Substitutions in a minibinder designed against PilT

The starting design was a 94-residue minibinder directed at the bacterial twitching motility protein PilT. All structures and effects on binding described here were predicted by computation, and none was measured.

Target sequence: MDAGALIALDRGQPRVVHLLDRVIAGGGAVDIPAPVIAQVWRDGSRQARLARLLGASDVVLVDLDAEMARAVGVLCGAVGVADVVDGHVALHARRRDLAVLTSDPDDIARLDPTLAIVTV

Starting design: GVSEAAKRRARRRIARVRRRRNLRPDDDPEKARRAGRTIDRLLDALLDDRDEGREVVDILADVMVHLGAKFPALYPQVVRALARIDELLERAAQ

Folding the sequences together gives this model.
């Protein structure tokens, strides 16, 4: 999930809420890069849906380690994209063979046009 | 010169992705040109910076494999790039 997808969840948008409920009820996992959390987390007492998601056992919080950070930097430089958080989303999804939930499918596809994208 | 063995390994890697992902080929020449420039820049960065760890190289090579599986026009370019990366990794392991 990228920042736009988490913002949509925080606002309670029905498509995102329903999609996540189905994934979790089906026993699936949701991967969220930690830098994406930094883009959206402000006040947990006012972000109940987001706080509930981040505390869920089916949610994997993905750190940006030094090796992934180097890979993200190289990819962003090669593509000409400044948004390293999008680069982390794209490379993590590539490495784990995951679909990307995003509000900006063109930004993700610019980084890697081979990714499976779910637009929210 | 890259070895024929490295090229054969690269071809098998791309074929495995095409079978597993059942990717539809993309014939858009503008997208292929952009992806081709990305491949060249990734390769240059990896060959110029010999201090990159194996994990970094593996992550970015996987991007190249998928681009080669998705865009038929890029197949020869990706085979060569992967073969050069594979030889770089062999030398670093000595």
């Amino acid at each position: 999930m990228d920042a736009g997808a988490l913002i949509a969840l925080d606002r309670g948008q029905p498509r995102v809420v329903h999609l996540l409920d189905r994934v979790i009820a089906g026993g699936g996992a949701v991967d969220i890069p930690a830098p994406v959390i930094a883009q959206v987390w402000r006040d947990g007492s006012r972000q109940a849906r987001l706080a509930r998601l981040l505390g869920a056992s089916d949610v994997v919080l993905v750190d940006l380690d030094a090796e992934m950070a180097r890979a993200v930097g190289v990819l962003c430089g090669a593509v000409g994209v400044a948004d390293v958080v999008d680069g982390h989303v794209a490379l993590h999804a590539r490495r784990r063979d995951l679909a990307v939930l995003t509000s900006d499918p063109d930004d993700i596809a610019r980084l890697d046009p081979t990714l499976a994208i779910v637009t929210v | 010169g890259v070895s024929e063995a490295a090229k054969r390994r690269a071809r098998r890697r791309i074929a495995r992705v095409r079978r597993r992902r059942n990717l539809r080929p993309d014939d858009d020449p503008e997208k292929a040109r952009r992806a081709g420039r990305t491949i060249d820049r990734l390769l240059d960065a990896l060959l110029d910076d010999r201090d990159e760890g194996r994990e970094v190289v593996d992550i970015l090579a996987d991007v190249m494999v998928h681009l080669g599986a998705k865009f038929p026009a890029l197949y020869p370019q990706v085979v060569r790039a992967l073969a050069r990366i594979d030889e770089l990794l062999e030398r670093a392991a000595q």

The binder sat mainly on helices of the target. Its third helix laid V56, I59 and L60 across a largely nonpolar patch around target A71, flanked by the charged E67, R94 and R95. Further along, binder H66, L67, K70 and F71 met the target loop bearing P113 and T114. From the binder's second helix, R41 and L42 reached target A78, while binder R21, in a loop, formed a salt bridge with target D97.

Each mutant was compared with the baseline, the best design up to that point. Substituted positions always belong to the binder.

Mutant 1. Predicted affinity class for V to R at position 56: compromised. The valine in helix 3 had packed against target E67 and A71. Arginine gained a salt bridge with E67 but also came close to the positive charge of target R70. Repulsion, or the loss of a compact nonpolar side chain, may have outweighed the new pairing.

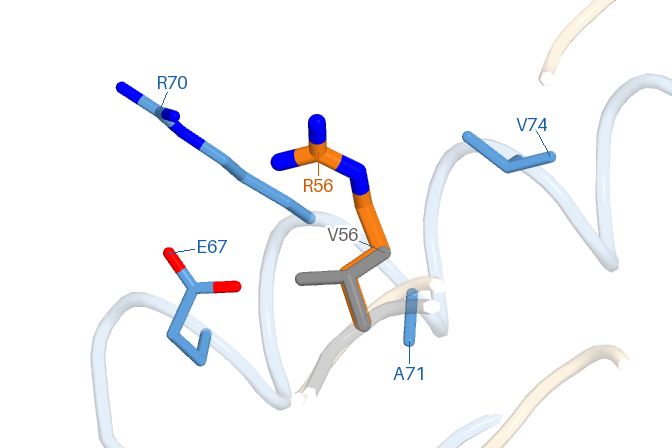
V to R at position 56 near target E67, R70, A71 and V74, with the old side chain in gray, the new one in orange and target residues in blue. These views use one predicted model apiece and draw its polar contacts as dashes; the text goes by what most predictions agree on, which may be fewer bonds.

Mutant 2. Under E to Y at position 52, predicted affinity held steady. The glutamate, in a binder loop, had only grazed target R70 and V74. Tyrosine rested its ring against both, but this added packing brought no evident gain, and the starting design remained the baseline.

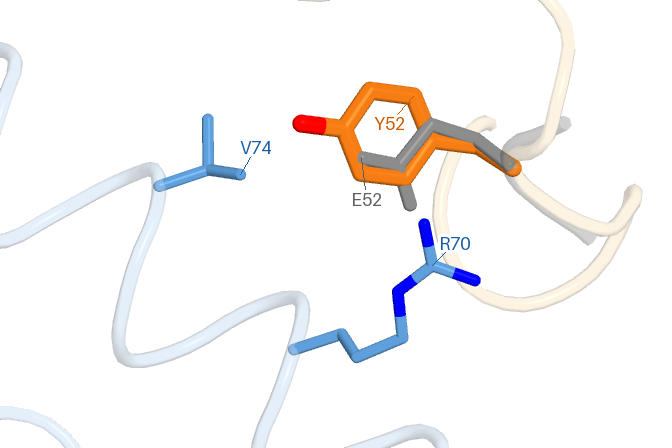
E to Y at position 52, with target R70 and V74.

Mutant 3. The combination of R to L at position 21, D to E at position 51 and I to M at position 59 was predicted to be strongly unfavorable. No reliable bound arrangement emerged. Leucine could not have kept the salt bridge to target D97, and flexible methionine replaced a branched side chain seated among target M68, A71, L91 and R95. Position 51 had only brushed target R70. The individual effects could not be separated.

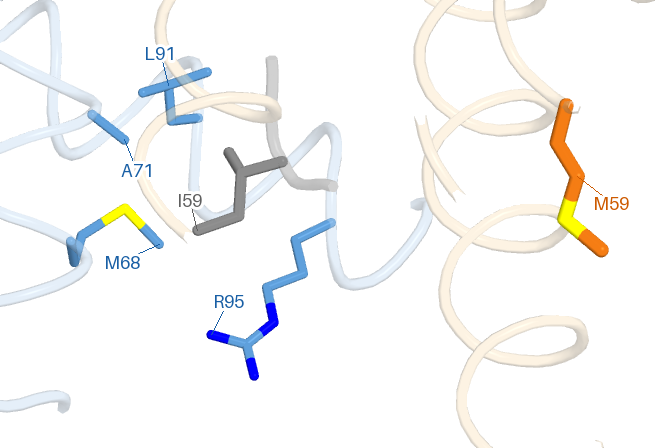
I to M at position 59, laid onto the earlier design's pose, with target M68, A71, L91 and R95.

Mutant 4. By the model's reckoning, E to Q at position 55 gave about as good a binder as the baseline. Glutamine kept this helix 3 position packed on target E67 but gave up the salt bridge to target R95. The bridge thus seemed dispensable, perhaps because the glutamate had also lain beside the like-charged E67.

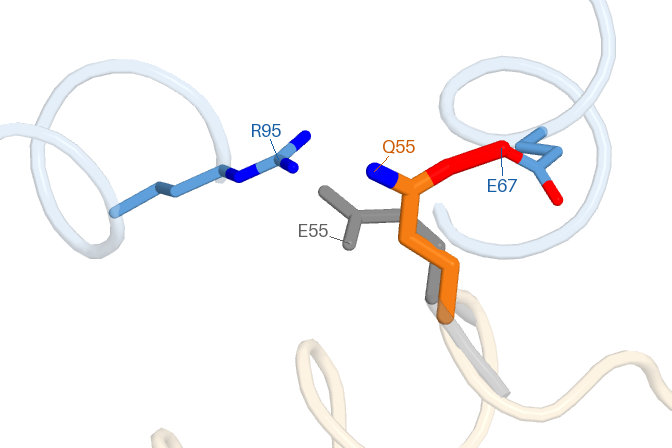
E to Q at position 55, with target E67 and R95.

Mutant 5. Predicted affinity class for H to F at position 66: essentially unaltered. Histidine had hydrogen-bonded to target R94 and packed on R94 and T114. Phenylalanine preserved only the packing. Elsewhere, binder D62 gained a salt bridge with target R95, and binder R21 no longer lay near the like-charged R94. Either the hydrogen bond mattered little or these shifts made up for it.

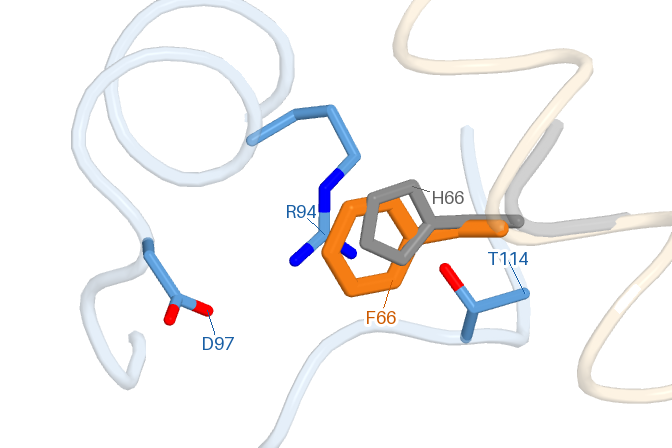
H to F at position 66, with target R94, D97 and T114.

Mutant 6. Under R to A at position 41, L to M at position 42 and V to R at position 56, predicted affinity fell sharply. The binder could not be placed with confidence. R41 had hydrogen-bonded to the backbone of target A78, which an alanine side chain cannot do, and L42 had covered target V74, L75 and A78. Arginine at position 56 had already scored poorly alone, but its share of this larger loss was unknown.

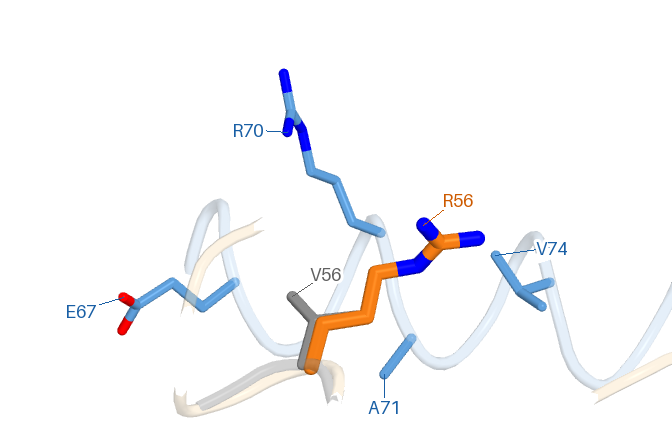
V to R at position 56, laid onto the earlier design's pose, with target E67, R70, A71 and V74.

Mutant 7. Together, R to Y at position 41, L to Y at position 60 and L to I at position 67 were computed to be highly unfavorable. The resulting pose was too uncertain to interpret. The original residues had contacted target A78, the A71 and V74 patch, and the P113 and T114 loop, respectively. A tyrosine may have been too bulky where L60 lay against the target helix, though this was not tested alone.

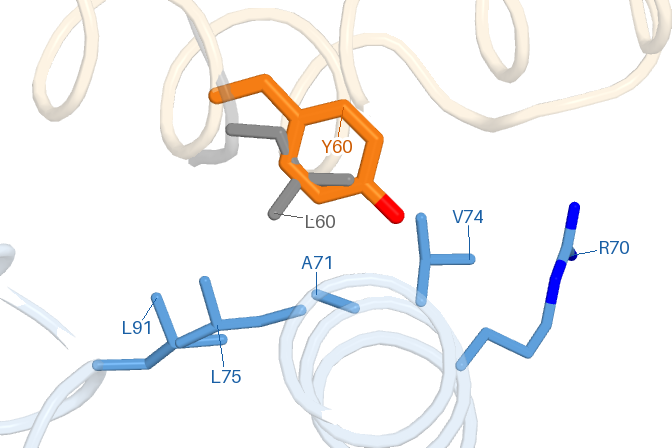
L to Y at position 60, with target R70, A71, V74, L75 and L91.

Mutant 8. In the model, H to Q at position 66 produced a much weaker binder than the baseline. Glutamine retained both the hydrogen bond to target R94 and the packing on R94 and T114, while binder R21 lost its packing on target D97. These contacts hardly explained so large a drop. Since phenylalanine had been tolerated, a flat ring may have mattered more here than hydrogen bonding.

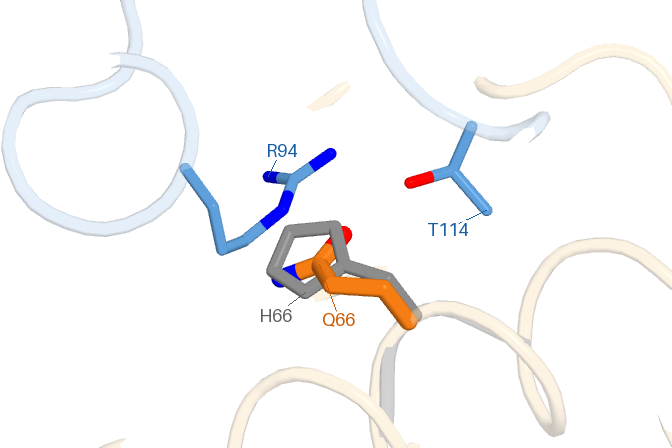
H to Q at position 66, with target R94 and T114.

Mutant 9. Predicted affinity class for V to A at position 63: compromised. From helix 3, valine had made only glancing contact with target L91, R94 and D112, and alanine merely brushed R94. Shortening the side chain probably left more empty space between the proteins.

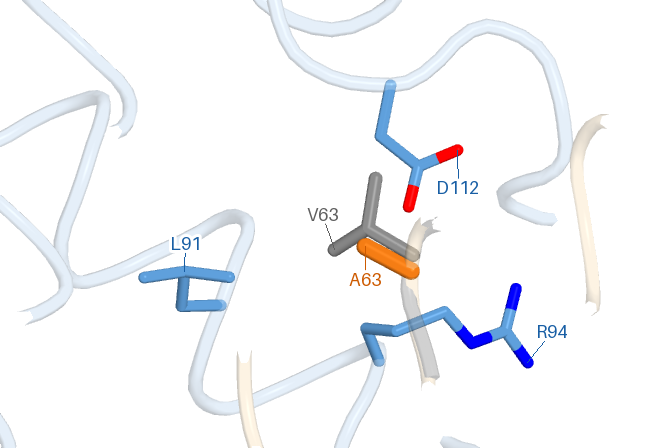
V to A at position 63, with target L91, R94 and D112.

Mutant 10. Under T to V at position 38, E to Y at position 52 and E to V at position 55, predicted affinity rose. In helix 2, threonine had scarcely reached target A78 and V79, whereas the similarly sized but nonpolar valine packed on both. Y52 again lay against target R70 and V74, and V55 kept contact with target E67 without the bridge to R95. The gain plausibly reflected more nonpolar contact, but no single substitution could be credited, and Y52 alone had been neutral. All three were carried forward as the new baseline.

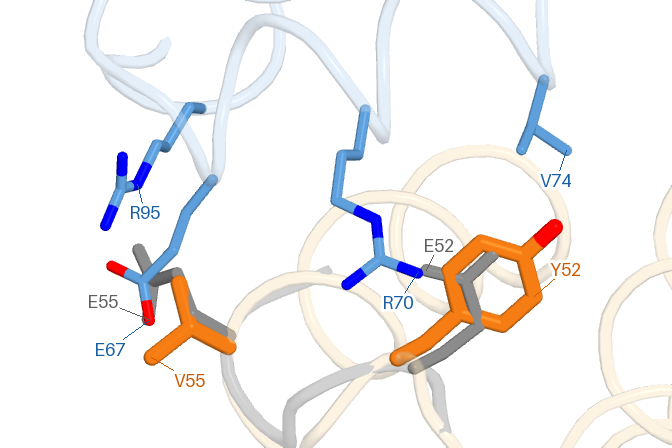
E to V at position 55 and E to Y at position 52, with target E67, R70, V74 and R95.

Mutant 11. V to Y at position 63 was predicted to be favorable. Where valine had fallen short, tyrosine packed on target L75, L91 and D112 and hydrogen-bonded to the backbone of target L111. Binder L60 and D62 lost packing on target L91 and R94, respectively. Taken with the alanine result, this suggested a space that rewarded a long side chain with a nonpolar body and a polar tip. Y63 joined the baseline.

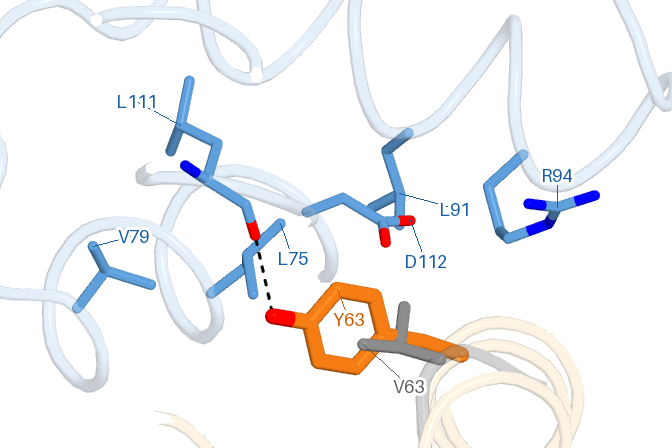
V to Y at position 63, with target L75, V79, L91, R94, L111 and D112.

Mutant 12. By the model's reckoning, L to I at position 42, Y to V at position 63 and K to L at position 70 made a weaker binder than the baseline. Isoleucine kept target V74 but lost L75 and A78, and the return to valine surrendered the tyrosine's packing and hydrogen bond. L70, in helix 3, added target P113 to the existing contact with T114. Undoing Y63 probably contributed to the decline, while the effects of the other two remained unresolved.

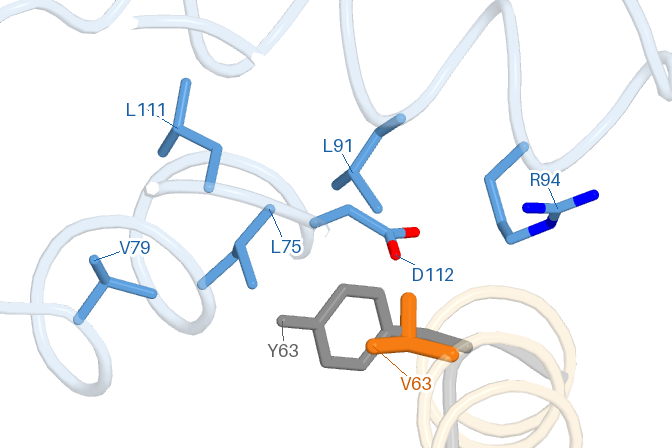
Y to V at position 63, with target L75, V79, L91, R94, L111 and D112.

Mutant 13. Predicted affinity class for Y to P at position 52: about the same. Proline gave up the packing on target R70 and V74 and only skimmed R70, which instead formed a salt bridge with binder D49. This loop position again appeared permissive, and the baseline kept its tyrosine.

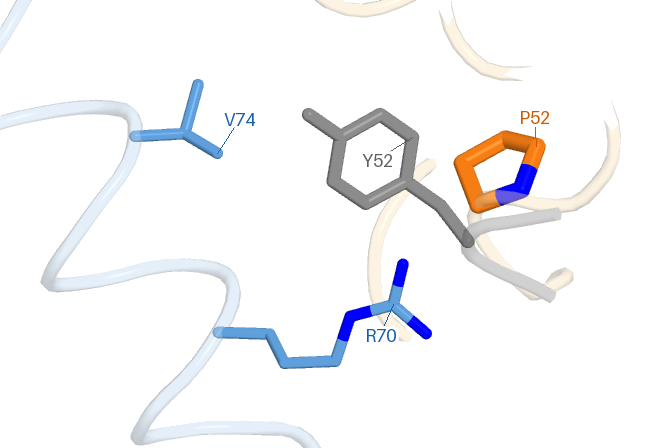
Y to P at position 52, with target R70 and V74.

Mutant 14. Under I to Q at position 59, predicted affinity went down. In the baseline, isoleucine packed on target A71, L91 and R95. Glutamine retained only L91, adding a hydrogen bond to its backbone. Binder L60 also lost target A71, and Y63 lost target L91. A polar amide seemed to loosen the nonpolar center of the interface by more than its hydrogen bond repaid.

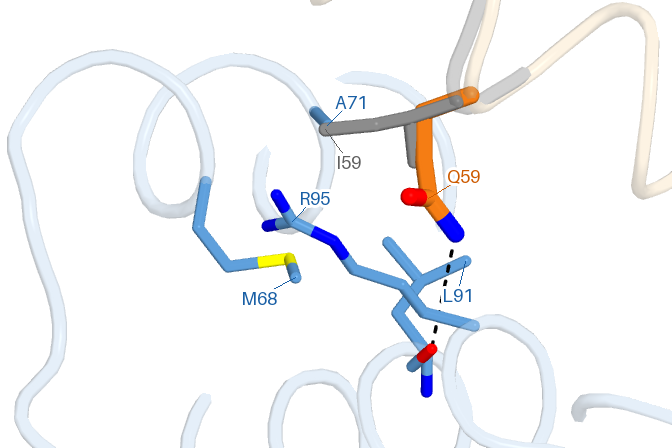
I to Q at position 59, with target M68, A71, L91 and R95.

Mutant 15. The set of D to Q at position 51, V to H at position 55 and F to W at position 71 was computed to be very unfavorable. The backbone of D51 had hydrogen-bonded to target R70 in the baseline, but Q51 made only faint contact. H55 stayed on target E67 and gained a hydrogen bond to target R95, while W71 packed on target P113 as phenylalanine had. The lost bond or the larger rings may have been costly, but the contacts left the size of the drop unexplained.

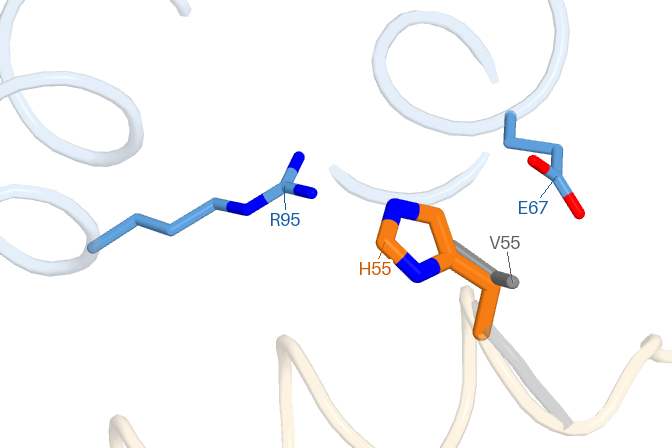
V to H at position 55, with target E67 and R95.

Mutant 16. As modelled, R to Y at position 21, R to K at position 41 and L to Q at position 60 gave a far weaker binder than the baseline. No dependable pose was found. The substitutions removed the charge that paired with target D97, altered the group bonding to the backbone of target A78, and made the side chain facing target A71 and V74 polar. Any of these could have contributed.

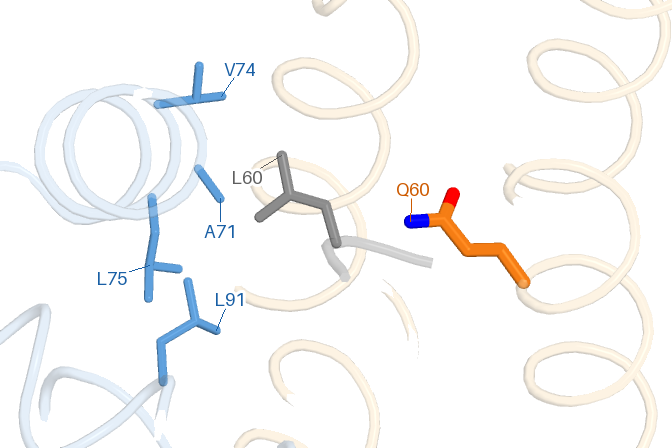
L to Q at position 60, laid onto the earlier design's pose, with target A71, V74, L75 and L91.

Mutant 17. Predicted affinity class for F to A at position 71: severely compromised. From the loop after helix 3, phenylalanine had packed on target P113, whereas alanine only grazed target T114. Binder R21 also left its salt bridge with target D97, hydrogen-bonding to the backbone of target R95 and lying against the like-charged R96. Aromatic rings pack well on proline, and this one may have held that end of the binder in place.

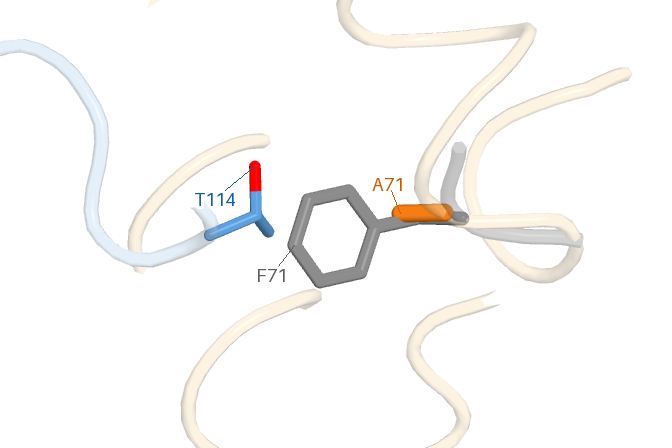
F to A at position 71, with the old binder laid onto the new pose and target T114 drawn.

Mutant 18. Under L to W at position 42, predicted affinity dropped steeply. Tryptophan kept the packing on target V74, L75 and A78 and added a hydrogen bond to the V74 backbone, but binder Y63 lost contact with target L91. The large ring may have disturbed the neighboring fit, although the contacts alone did not account for such a loss.

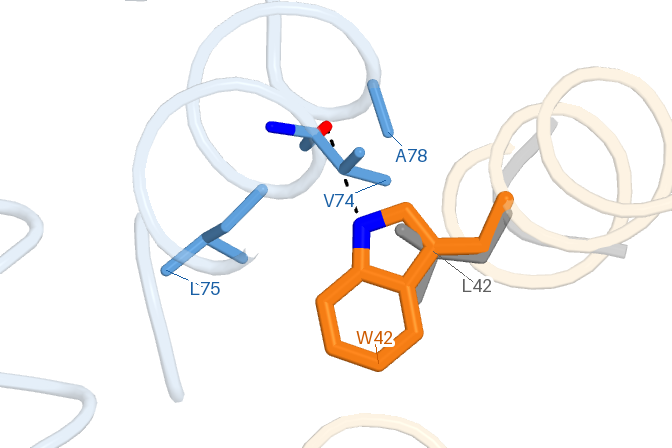
L to W at position 42, with target V74, L75 and A78.

Mutant 19. Combining R to T at position 21, R to L at position 41 and K to E at position 70 was predicted to be strongly unfavorable. Threonine scarcely reached target D97, so the salt bridge was gone. L41 packed on target A78 without the backbone hydrogen bond, and binder V38 lost contact with A78. E70 still packed on target T114. All three substitutions made the binder less positive, which may have suited the nearby target D97 and D112 poorly, but none was isolated.

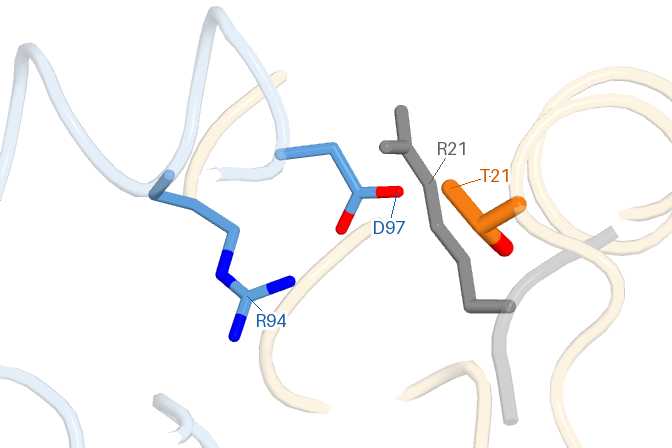
R to T at position 21, with target R94 and D97.

The best design overall was mutant 11, which carried V38, Y52, V55 and Y63. It had a confidently modelled interface and was predicted to bind better than the starting design.

Final design: GVSEAAKRRARRRIARVRRRRNLRPDDDPEKARRAGRVIDRLLDALLDDRDYGRVVVDILADYMVHLGAKFPALYPQVVRALARIDELLERAAQ

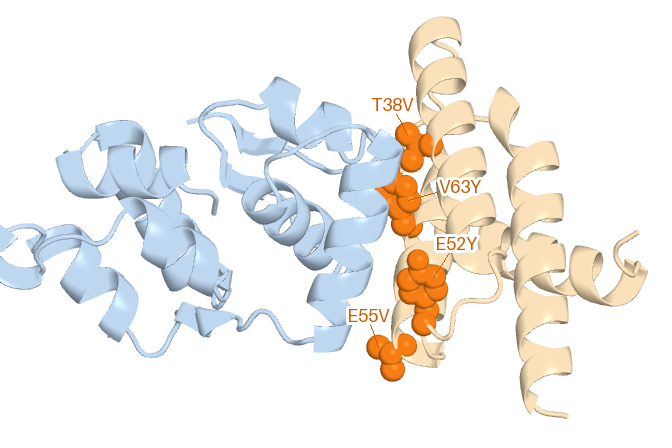
The final complex, with the target in pale blue, the binder in pale orange and the side chains that differ from the start as orange spheres.

Against this target, the predictions favored a close-fitting nonpolar center, with binder L42, V56, I59 and L60 covering target A71, V74, L75 and L91. The clearest single gain came from tyrosine at binder position 63, which reached target L75, L91 and the L111 backbone. They also favored rings at one end of the interface: histidine or phenylalanine at binder position 66, against target R94 and T114, and phenylalanine at 71, against target P113. Valines at binder positions 38 and 55 were supported only as part of a group, and position 52 accepted varied side chains. Binder R21, R41 and L60 appeared worth keeping, since every mutant replacing them fared far worse, though always alongside other substitutions.

The predictions argued against arginine at binder position 56, glutamine at 59 or 66, alanine at 63 or 71, and tryptophan at 42. A new hydrogen bond or salt bridge tended to accompany a predicted loss when it came at the expense of nonpolar fit.